# Minibinder variants against a TACK group phosphoesterase

The binder covered a surface made mostly of loops on a phosphoesterase from the TACK group, where arginines lay among aromatic side chains, a methionine and a glycine-rich stretch. All structures and binding effects described here were computed, not measured.

Target sequence: MQVLVIGDFHIPSRASMIPEPIMNVISNKKFDLVLCTGDLVDEKVLDMLGRFGPVKWVVGNMDYINGPKSVKVKLGDFDIGVYHGTGIYPRGDPKQLYSIAKRLNVDVLIHGHTHALSIQIFGEVLLLNPGSATGVWGGGPASLKPSFMILEVRNNELVVNGYELVGAELKRVTKKYTKTSIGIKEICIGIKEI

Starting minibinder, 85 residues: SIHRMLIRLFALDFLSEAKNAIDYYKDKGLSPKEIKKELRKFKRQFIKEARKHLPEEDIREIMRMAKKIAEESEDPYKKFLLAIL

Predicted complex (target, then binder):
Amino acid sequence: MQVLVIGDFHIPSRASMIPEPIMNVISNKKFDLVLCTGDLVDEKVLDMLGRFGPVKWVVGNMDYINGPKSVKVKLGDFDIGVYHGTGIYPRGDPKQLYSIAKRLNVDVLIHGHTHALSIQIFGEVLLLNPGSATGVWGGGPASLKPSFMILEVRNNELVVNGYELVGAELKRVTKKYTKTSIGIKEICIGIKEI
Amino acid sequence: SIHRMLIRLFALDFLSEAKNAIDYYKDKGLSPKEIKKELRKFKRQFIKEARKHLPEEDIREIMRMAKKIAEESEDPYKKFLLAIL
Repeated sequence: MQVLVIGDFHIPSRASMIPEPIMNVISNKKFDLVLCTGDLVDEKVLDMLGRFGPVKWVVGNMDYINGPKSVKVKLGDFDIGVYHGTGIYPRGDPKQLYSIAKRLNVDVLIHGHTHALSIQIFGEVLLLNPGSATGVWGGGPASLKPSFMILEVRNNELVVNGYELVGAELKRVTKKYTKTSIGIKEICIGIKEI
Repeated sequence: SIHRMLIRLFALDFLSEAKNAIDYYKDKGLSPKEIKKELRKFKRQFIKEARKHLPEEDIREIMRMAKKIAEESEDPYKKFLLAIL
């Protein structure tokens, strides 16, 4: 199962489009699901995402169209929540995100708002942020690098591929996780894919 | 217009983040005086970052819009917000 994780577009208010190198990767793949973290701002962004697979999205703090504040899906053995990050201060505070993950009863919480790609375990929960698809400034400290994620999910294995556009080069980082009786654990990266 | 939308959205975001900061510092037990000090730092950091991305005239419009919205609101944090605007 392949899942696109993407958000914080701010189209057209802050950017006109997703960068071509990112669009090339996304357009050449088939996704079973698209999880969108919000801050579209134009609802046509949802129409665009729908071309890549079924879309589930959450409303961001800059969105003015109606939408859910949170989404929960089960992918393999993982319960996965999506929440934009609205109301969290400082932006991206893992303690507050952890509390939301527990309230939603999820193993993985996908969030946005910070405009910075991140992959972080906090307690027994995996926190994922795809950053900003357009790399725009979000009102606070940000990466300014266009970014997104692709998840690969099989029963008890979650592979997270984070992508950041640096200049013209799309750089990838890959991490692997499994669900145990006591929470999410990282699988040793020293086991290389040859 | 798109420009007026950008100004209003940033003003609303600034106010939303300021209110989140007030909640956060109240939960940590800071006094009203200490909260105002942290909010002044928050505003300075916002303006410093905004200068890297926005013209000065837009920043002034954002802050003016934020003040107008706060003055017209019935937000319980109105006094804190106006103290930095």

Each mutant was built on the current lead and compared with it. Replacements are in the binder, and the partners they contact belong to the target.

## L9E

Leu9, in helix 1 of the starting design, rested against the target's Met62. With glutamate there, predicted affinity increased greatly. Glu9 kept that contact, hydrogen-bonded to His10 and Ser13, and formed a salt bridge with Arg14. Its carboxylate probably satisfied polar groups that leucine could not. This mutant became the current lead.

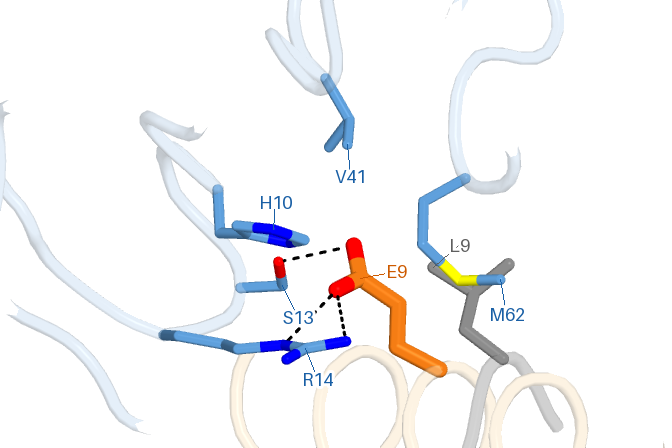
L9E, with the old side chain gray, the new one orange, and target residues including His10, Ser13, Arg14 and Met62 blue. Dashes in these pictures mark polar contacts in a single prediction; the text counts only contacts that most of the models share.

## F10D + H53F

Phe10 in helix 1 touched Arg14 and Trp137, while the binder's loop residue His53 touched Trp137 and Leu144. Computed binding went down sharply. Phe53 kept both partners, but Asp10 traded its packing for a salt bridge to Arg14, and the binder's Glu9 lost its bond to His10. Removing the ring beside Trp137 may have been the larger cost.

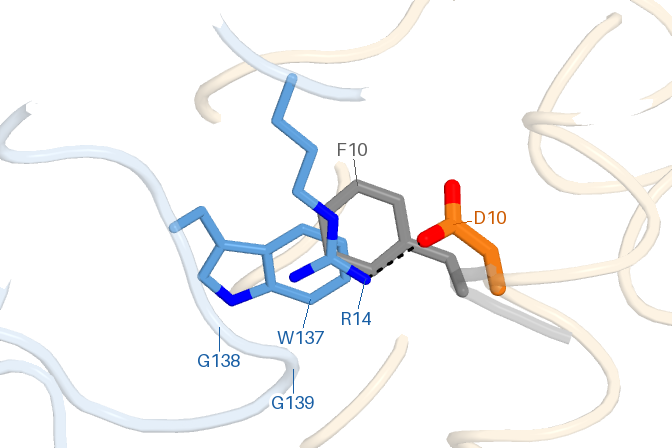
F10D beside the target's Arg14 and Trp137.

## E9Y + D13T

Glu9 held its polar network, and Asp13, one helical turn along, engaged Arg14, Asn61 and Met62. Replacing both brought a large decrease in predicted affinity. Tyr9 lay against His10, Arg14 and Met62, while Thr13 hardly reached the target. Both salt bridges to Arg14 were gone, a likely cause.

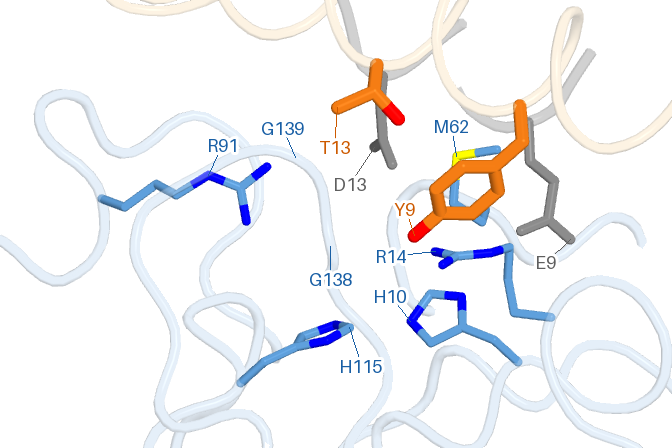
E9Y + D13T near the target's His10, Arg14, Met62 and Arg91.

## D13H + F46L + E49D

Asp13 paired with Arg14, and Phe46 and Glu49 in helix 2 leaned on Trp137. Predicted affinity decreased for this mutant. His13 bonded to the Gly139 backbone, Leu46 and Asp49 only grazed the target, and the binder's Glu17 lost its salt bridge to Arg91. Poorer charge pairing and thinner cover of Trp137 could both have contributed.

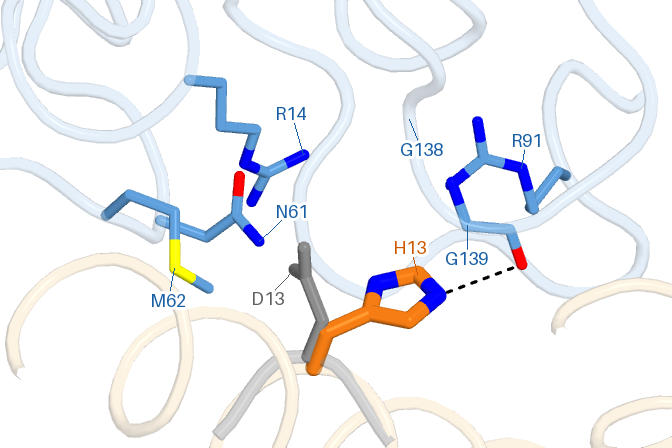
D13H among the target's Arg14, Asn61, Arg91 and Gly139.

## Y24F

Tyr24 in helix 1 lay against Tyr89 and Pro90. Removing its hydroxyl left computed binding about the same. Phe24 retained only the Tyr89 contact, suggesting that ring packing was sufficient. The current lead kept tyrosine.

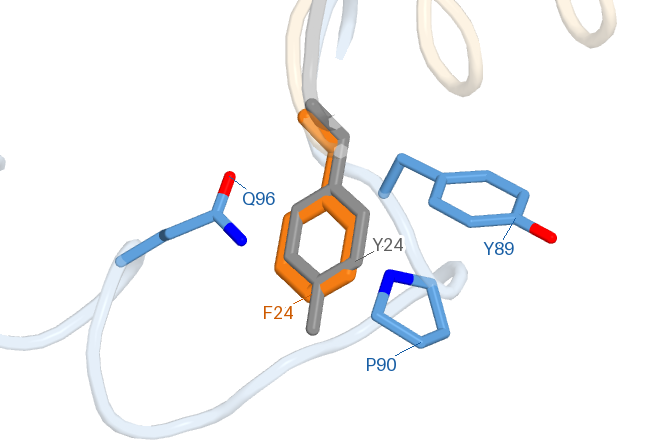
Y24F with the target's Tyr89, Pro90 and Gln96.

## Y25M + E49R + A50L

The binder's Tyr25 met Tyr89, while Glu49 and Ala50 met Trp137. Here computed binding went down steeply. Arg49 and Leu50 still touched Trp137, and Arg49 bonded to the Gly139 backbone, but Met25 made no lasting contact. The binder's Phe46 and Leu54 also left Trp137, perhaps displaced by their bulkier neighbors.

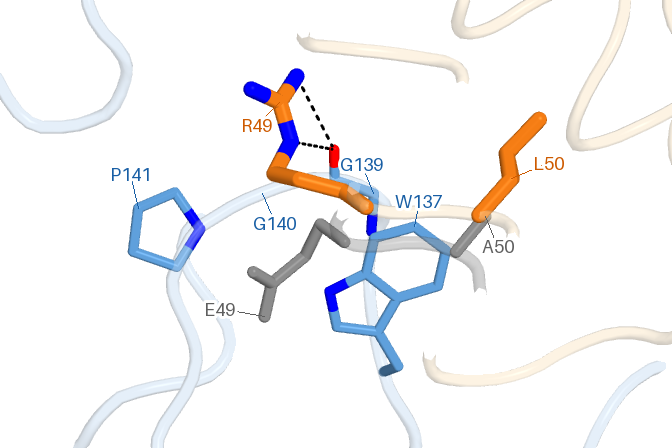
E49R + A50L beside the target's Trp137, Gly139 and Gly140.

## I2Y + E9Q

Ile2, early in helix 1, touched Pro12, and Glu9 bonded to His10, Ser13 and Arg14. The pair of replacements decreased predicted affinity. Tyr2 stayed on Pro12, whereas Gln9 kept Ser13 and Met62 but lost His10 and Arg14. Glutamine is close to glutamate in shape, so the missing charge was a plausible cause.

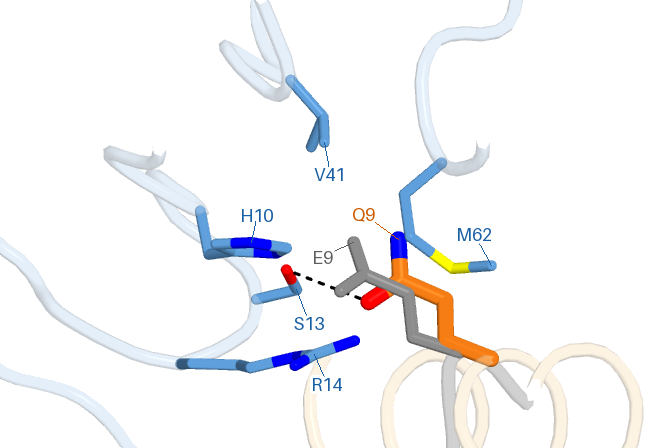
E9Q facing the target's His10, Ser13, Arg14 and Met62.

## A21F + E49W

Ala21 in helix 1 sat against Tyr89, and Glu49 against Trp137. With large aromatics at both positions, computed binding went down. Trp49 added contacts with Gly140 and Pro141. Phe21 still touched Tyr89, but the binder's Tyr25 lost that partner and its Tyr24 lost Pro90, which suggested crowding.

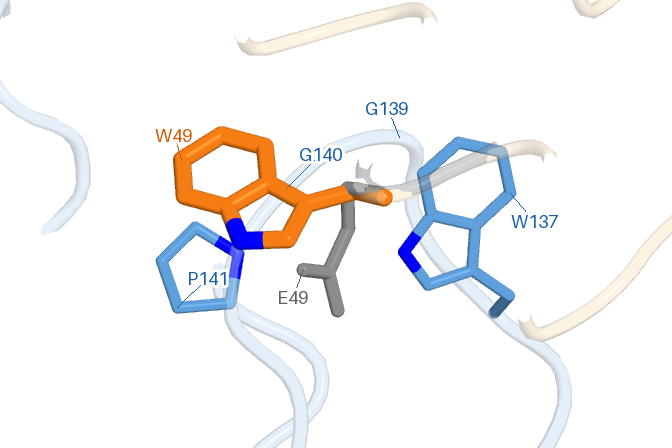
E49W alongside the target's Trp137, Gly140 and Pro141.

## F10Y + S16D + E49D

Phe10 contacted Arg14 and Trp137, Ser16 in helix 1 had no stable partner, and Glu49 touched Trp137. Predicted affinity increased, and all three replacements entered the current lead. Tyr10 preserved the ring packing and added a hydrogen bond to the Trp137 backbone. Asp16 brushed Asn61 and Met62, and Asp49 stayed on Trp137. The new bond or the extra negative charge may have helped, but neither was isolated.

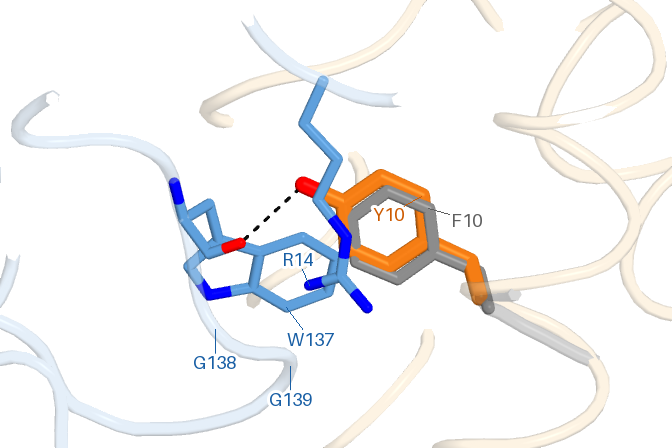
F10Y next to the target's Arg14, Trp137 and Gly139.

## E9L + Y10F + N20D

Glu9 paired with Arg14, Tyr10 bonded to the Trp137 backbone, and Asn20 in helix 1 touched Gly87. Computed binding went down when all three were replaced. Asp20 gained a bond to the Gly87 backbone, and Leu9 settled against Val41, Met62 and Tyr64. These contacts apparently could not offset the polar bonds lost at binder positions 9 and 10.

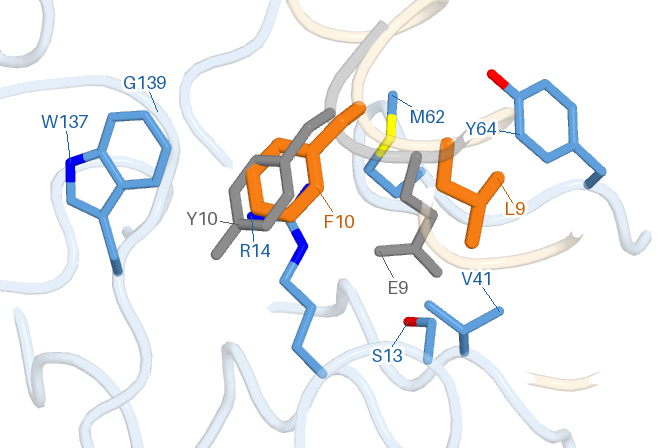
E9L + Y10F with the target's Arg14, Val41, Met62, Tyr64 and Trp137.

## Y10F + L54F

Tyr10 and the binder's loop residue Leu54 both contacted Trp137. Predicted affinity was essentially unchanged, and neither replacement was kept. Both phenylalanines touched Trp137, although the backbone hydrogen bond disappeared. Either that bond mattered little or Phe54 made up for it.

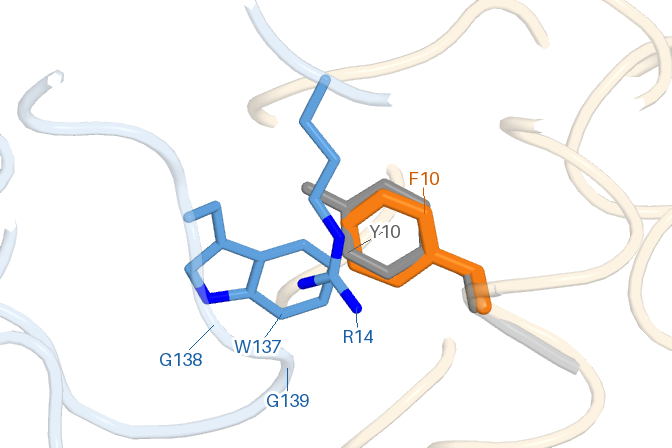
Y10F beside the target's Arg14 and Trp137.

## E9L

Glu9 engaged His10, Ser13, Arg14 and Met62. Restoring leucine alone decreased predicted affinity. Leu9 made only glancing contacts, and new packing by the binder's Ile2 and Leu6 did not compensate, supporting the inference that this site favored a carboxylate.

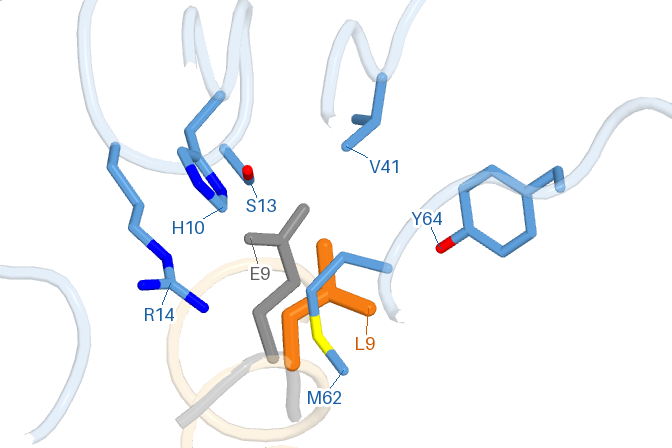
E9L among the target's His10, Ser13, Arg14 and Met62.

## E9R + E17Y + A50G

In helix 1, Glu9 and Glu17 formed salt bridges with Arg14 and Arg91 respectively, while Ala50 in helix 2 touched Trp137. Computed binding went down by a wide margin. Arg9 bonded to the Met62 backbone and Tyr17 to that of Arg91, but both bridges vanished and Gly50 scarcely reached Trp137. A positive charge near the target's Arg14 may also have been repelled.

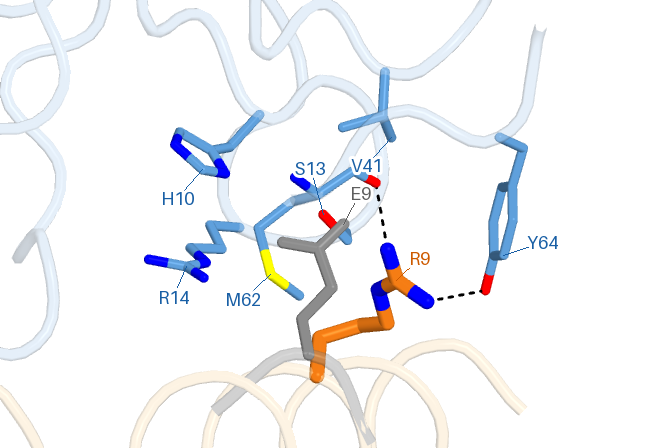
E9R near the target's Ser13, Arg14, Met62 and Tyr64.

## M5S + R8L + E9Y

Along helix 1, Met5 covered Pro12 and Ser13, Arg8 skimmed Tyr64, and Glu9 bonded to His10, Ser13 and Arg14. The result was a decrease in predicted affinity. Ser5 and Leu8 made little or no contact, and Tyr9 lay against Ser13, Val41, Met62 and Tyr64. Aromatic packing again seemed a poor substitute for the acid, though shortening Met5 could also have hurt.

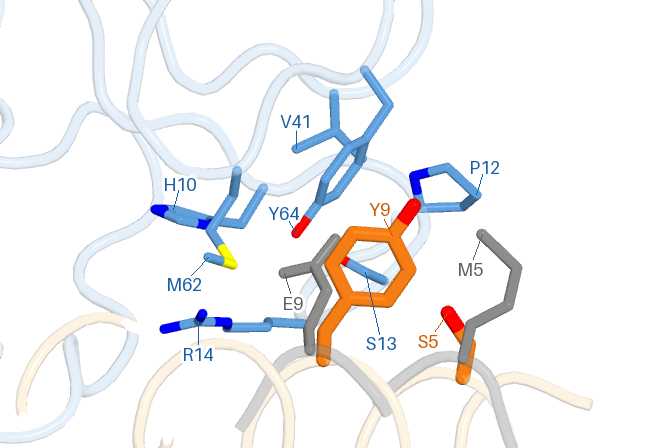
E9Y + M5S with the target's Pro12, Ser13, Arg14 and Met62.

## D13E + L54A

Asp13 contacted Arg14 and Met62, and Leu54 rested on Trp137. Computed binding held roughly level, so the current lead stayed. Glu13 bridged Arg14 and Arg91 and bonded to Asn61, while Ala54 lost touch with the target. Either both changes were tolerated or a gain balanced a loss.

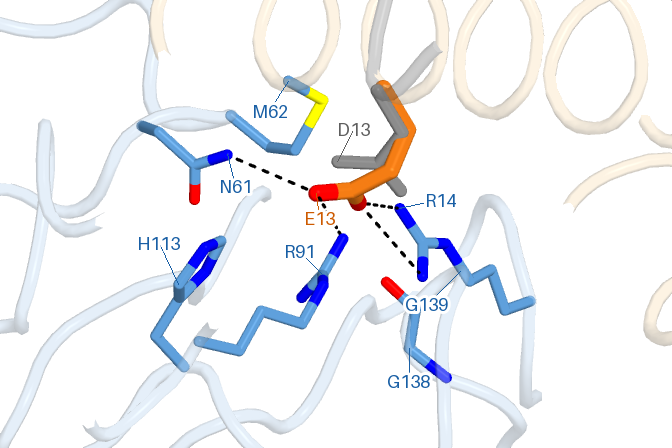
D13E among the target's Arg14, Asn61 and Arg91.

## E17D + H53P

Glu17 lay against Tyr89 and paired with Arg91, and His53 touched Trp137 and Leu144. Computed binding went up, making this mutant the current lead. Asp17 kept just the salt bridge and Pro53 just the Trp137 contact. Elsewhere, the binder's Ile2, Tyr10 and Phe42 gained packing against Ser13, Gly139 and Tyr89 respectively. A shorter acid or a stiffer loop may have seated the helices better.

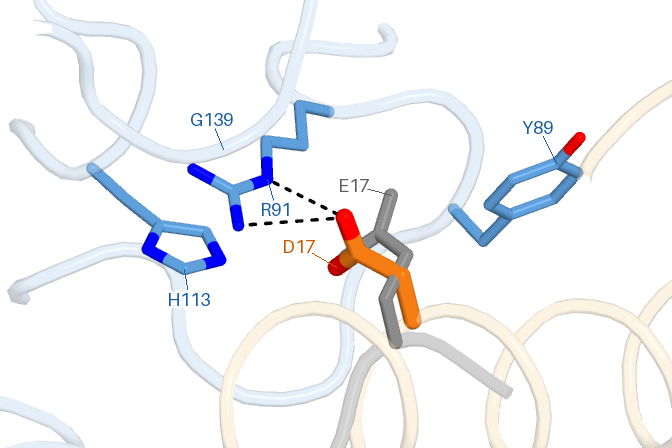
E17D beside the target's Tyr89, Arg91 and His113.

## L6M + Y25F

Leu6 in helix 1 lightly touched Ser13 and Arg14, and Tyr25 met Tyr89. No clear change in predicted affinity followed, and the pair was not carried forward. Met6 remained peripheral and Phe25 kept the Tyr89 contact, so the hydroxyl appeared dispensable.

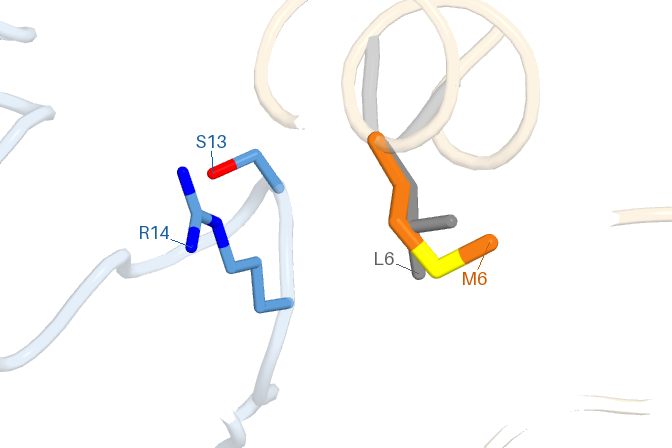
L6M near the target's Ser13 and Arg14.

## What the target wants from a binder

The best design carried L9E + F10Y + S16D + E17D + E49D + H53P. Its interface was modelled confidently, and its predicted affinity was far above that of the start.

Final sequence: SIHRMLIREYALDFLDDAKNAIDYYKDKGLSPKEIKKELRKFKRQFIKDARKPLPEEDIREIMRMAKKIAEESEDPYKKFLLAIL

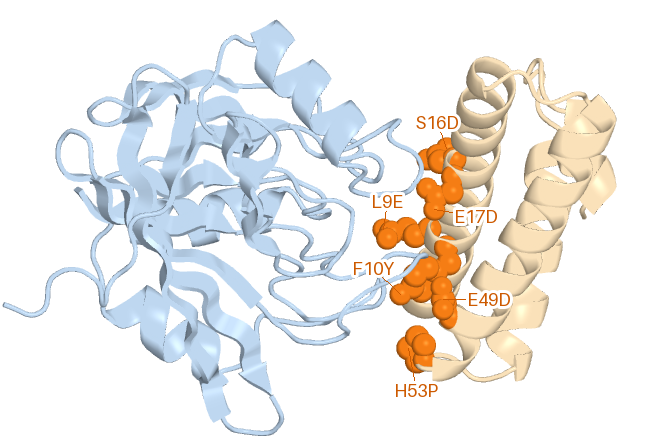
The final complex, with the target pale blue, the binder pale orange, and side chains that differ from the start as orange spheres.

The predictions favored a row of acids along helix 1, facing the target's Arg14 and Arg91. Glutamate at binder position 9 had the firmest support, since it was tested alone and every mutant that removed it fared worse. Evidence from combined replacements pointed to aspartate or glutamate at 13 and an acid at 17, where aspartate did best, together with Pro53.

Around these charges, the predictions favored close packing. Binder rings at 10 and 46 and a small alanine at 50 met the target's Trp137. Alanine at 21, with tyrosine or phenylalanine at 24 and 25, suited the target's Tyr89.

The changes to avoid, judged by computed binding, were neutralizing or reversing the helix 1 acids and, less certainly, removing the rings at 10, 25 or 46 or adding bulk at 21, 49 or 50.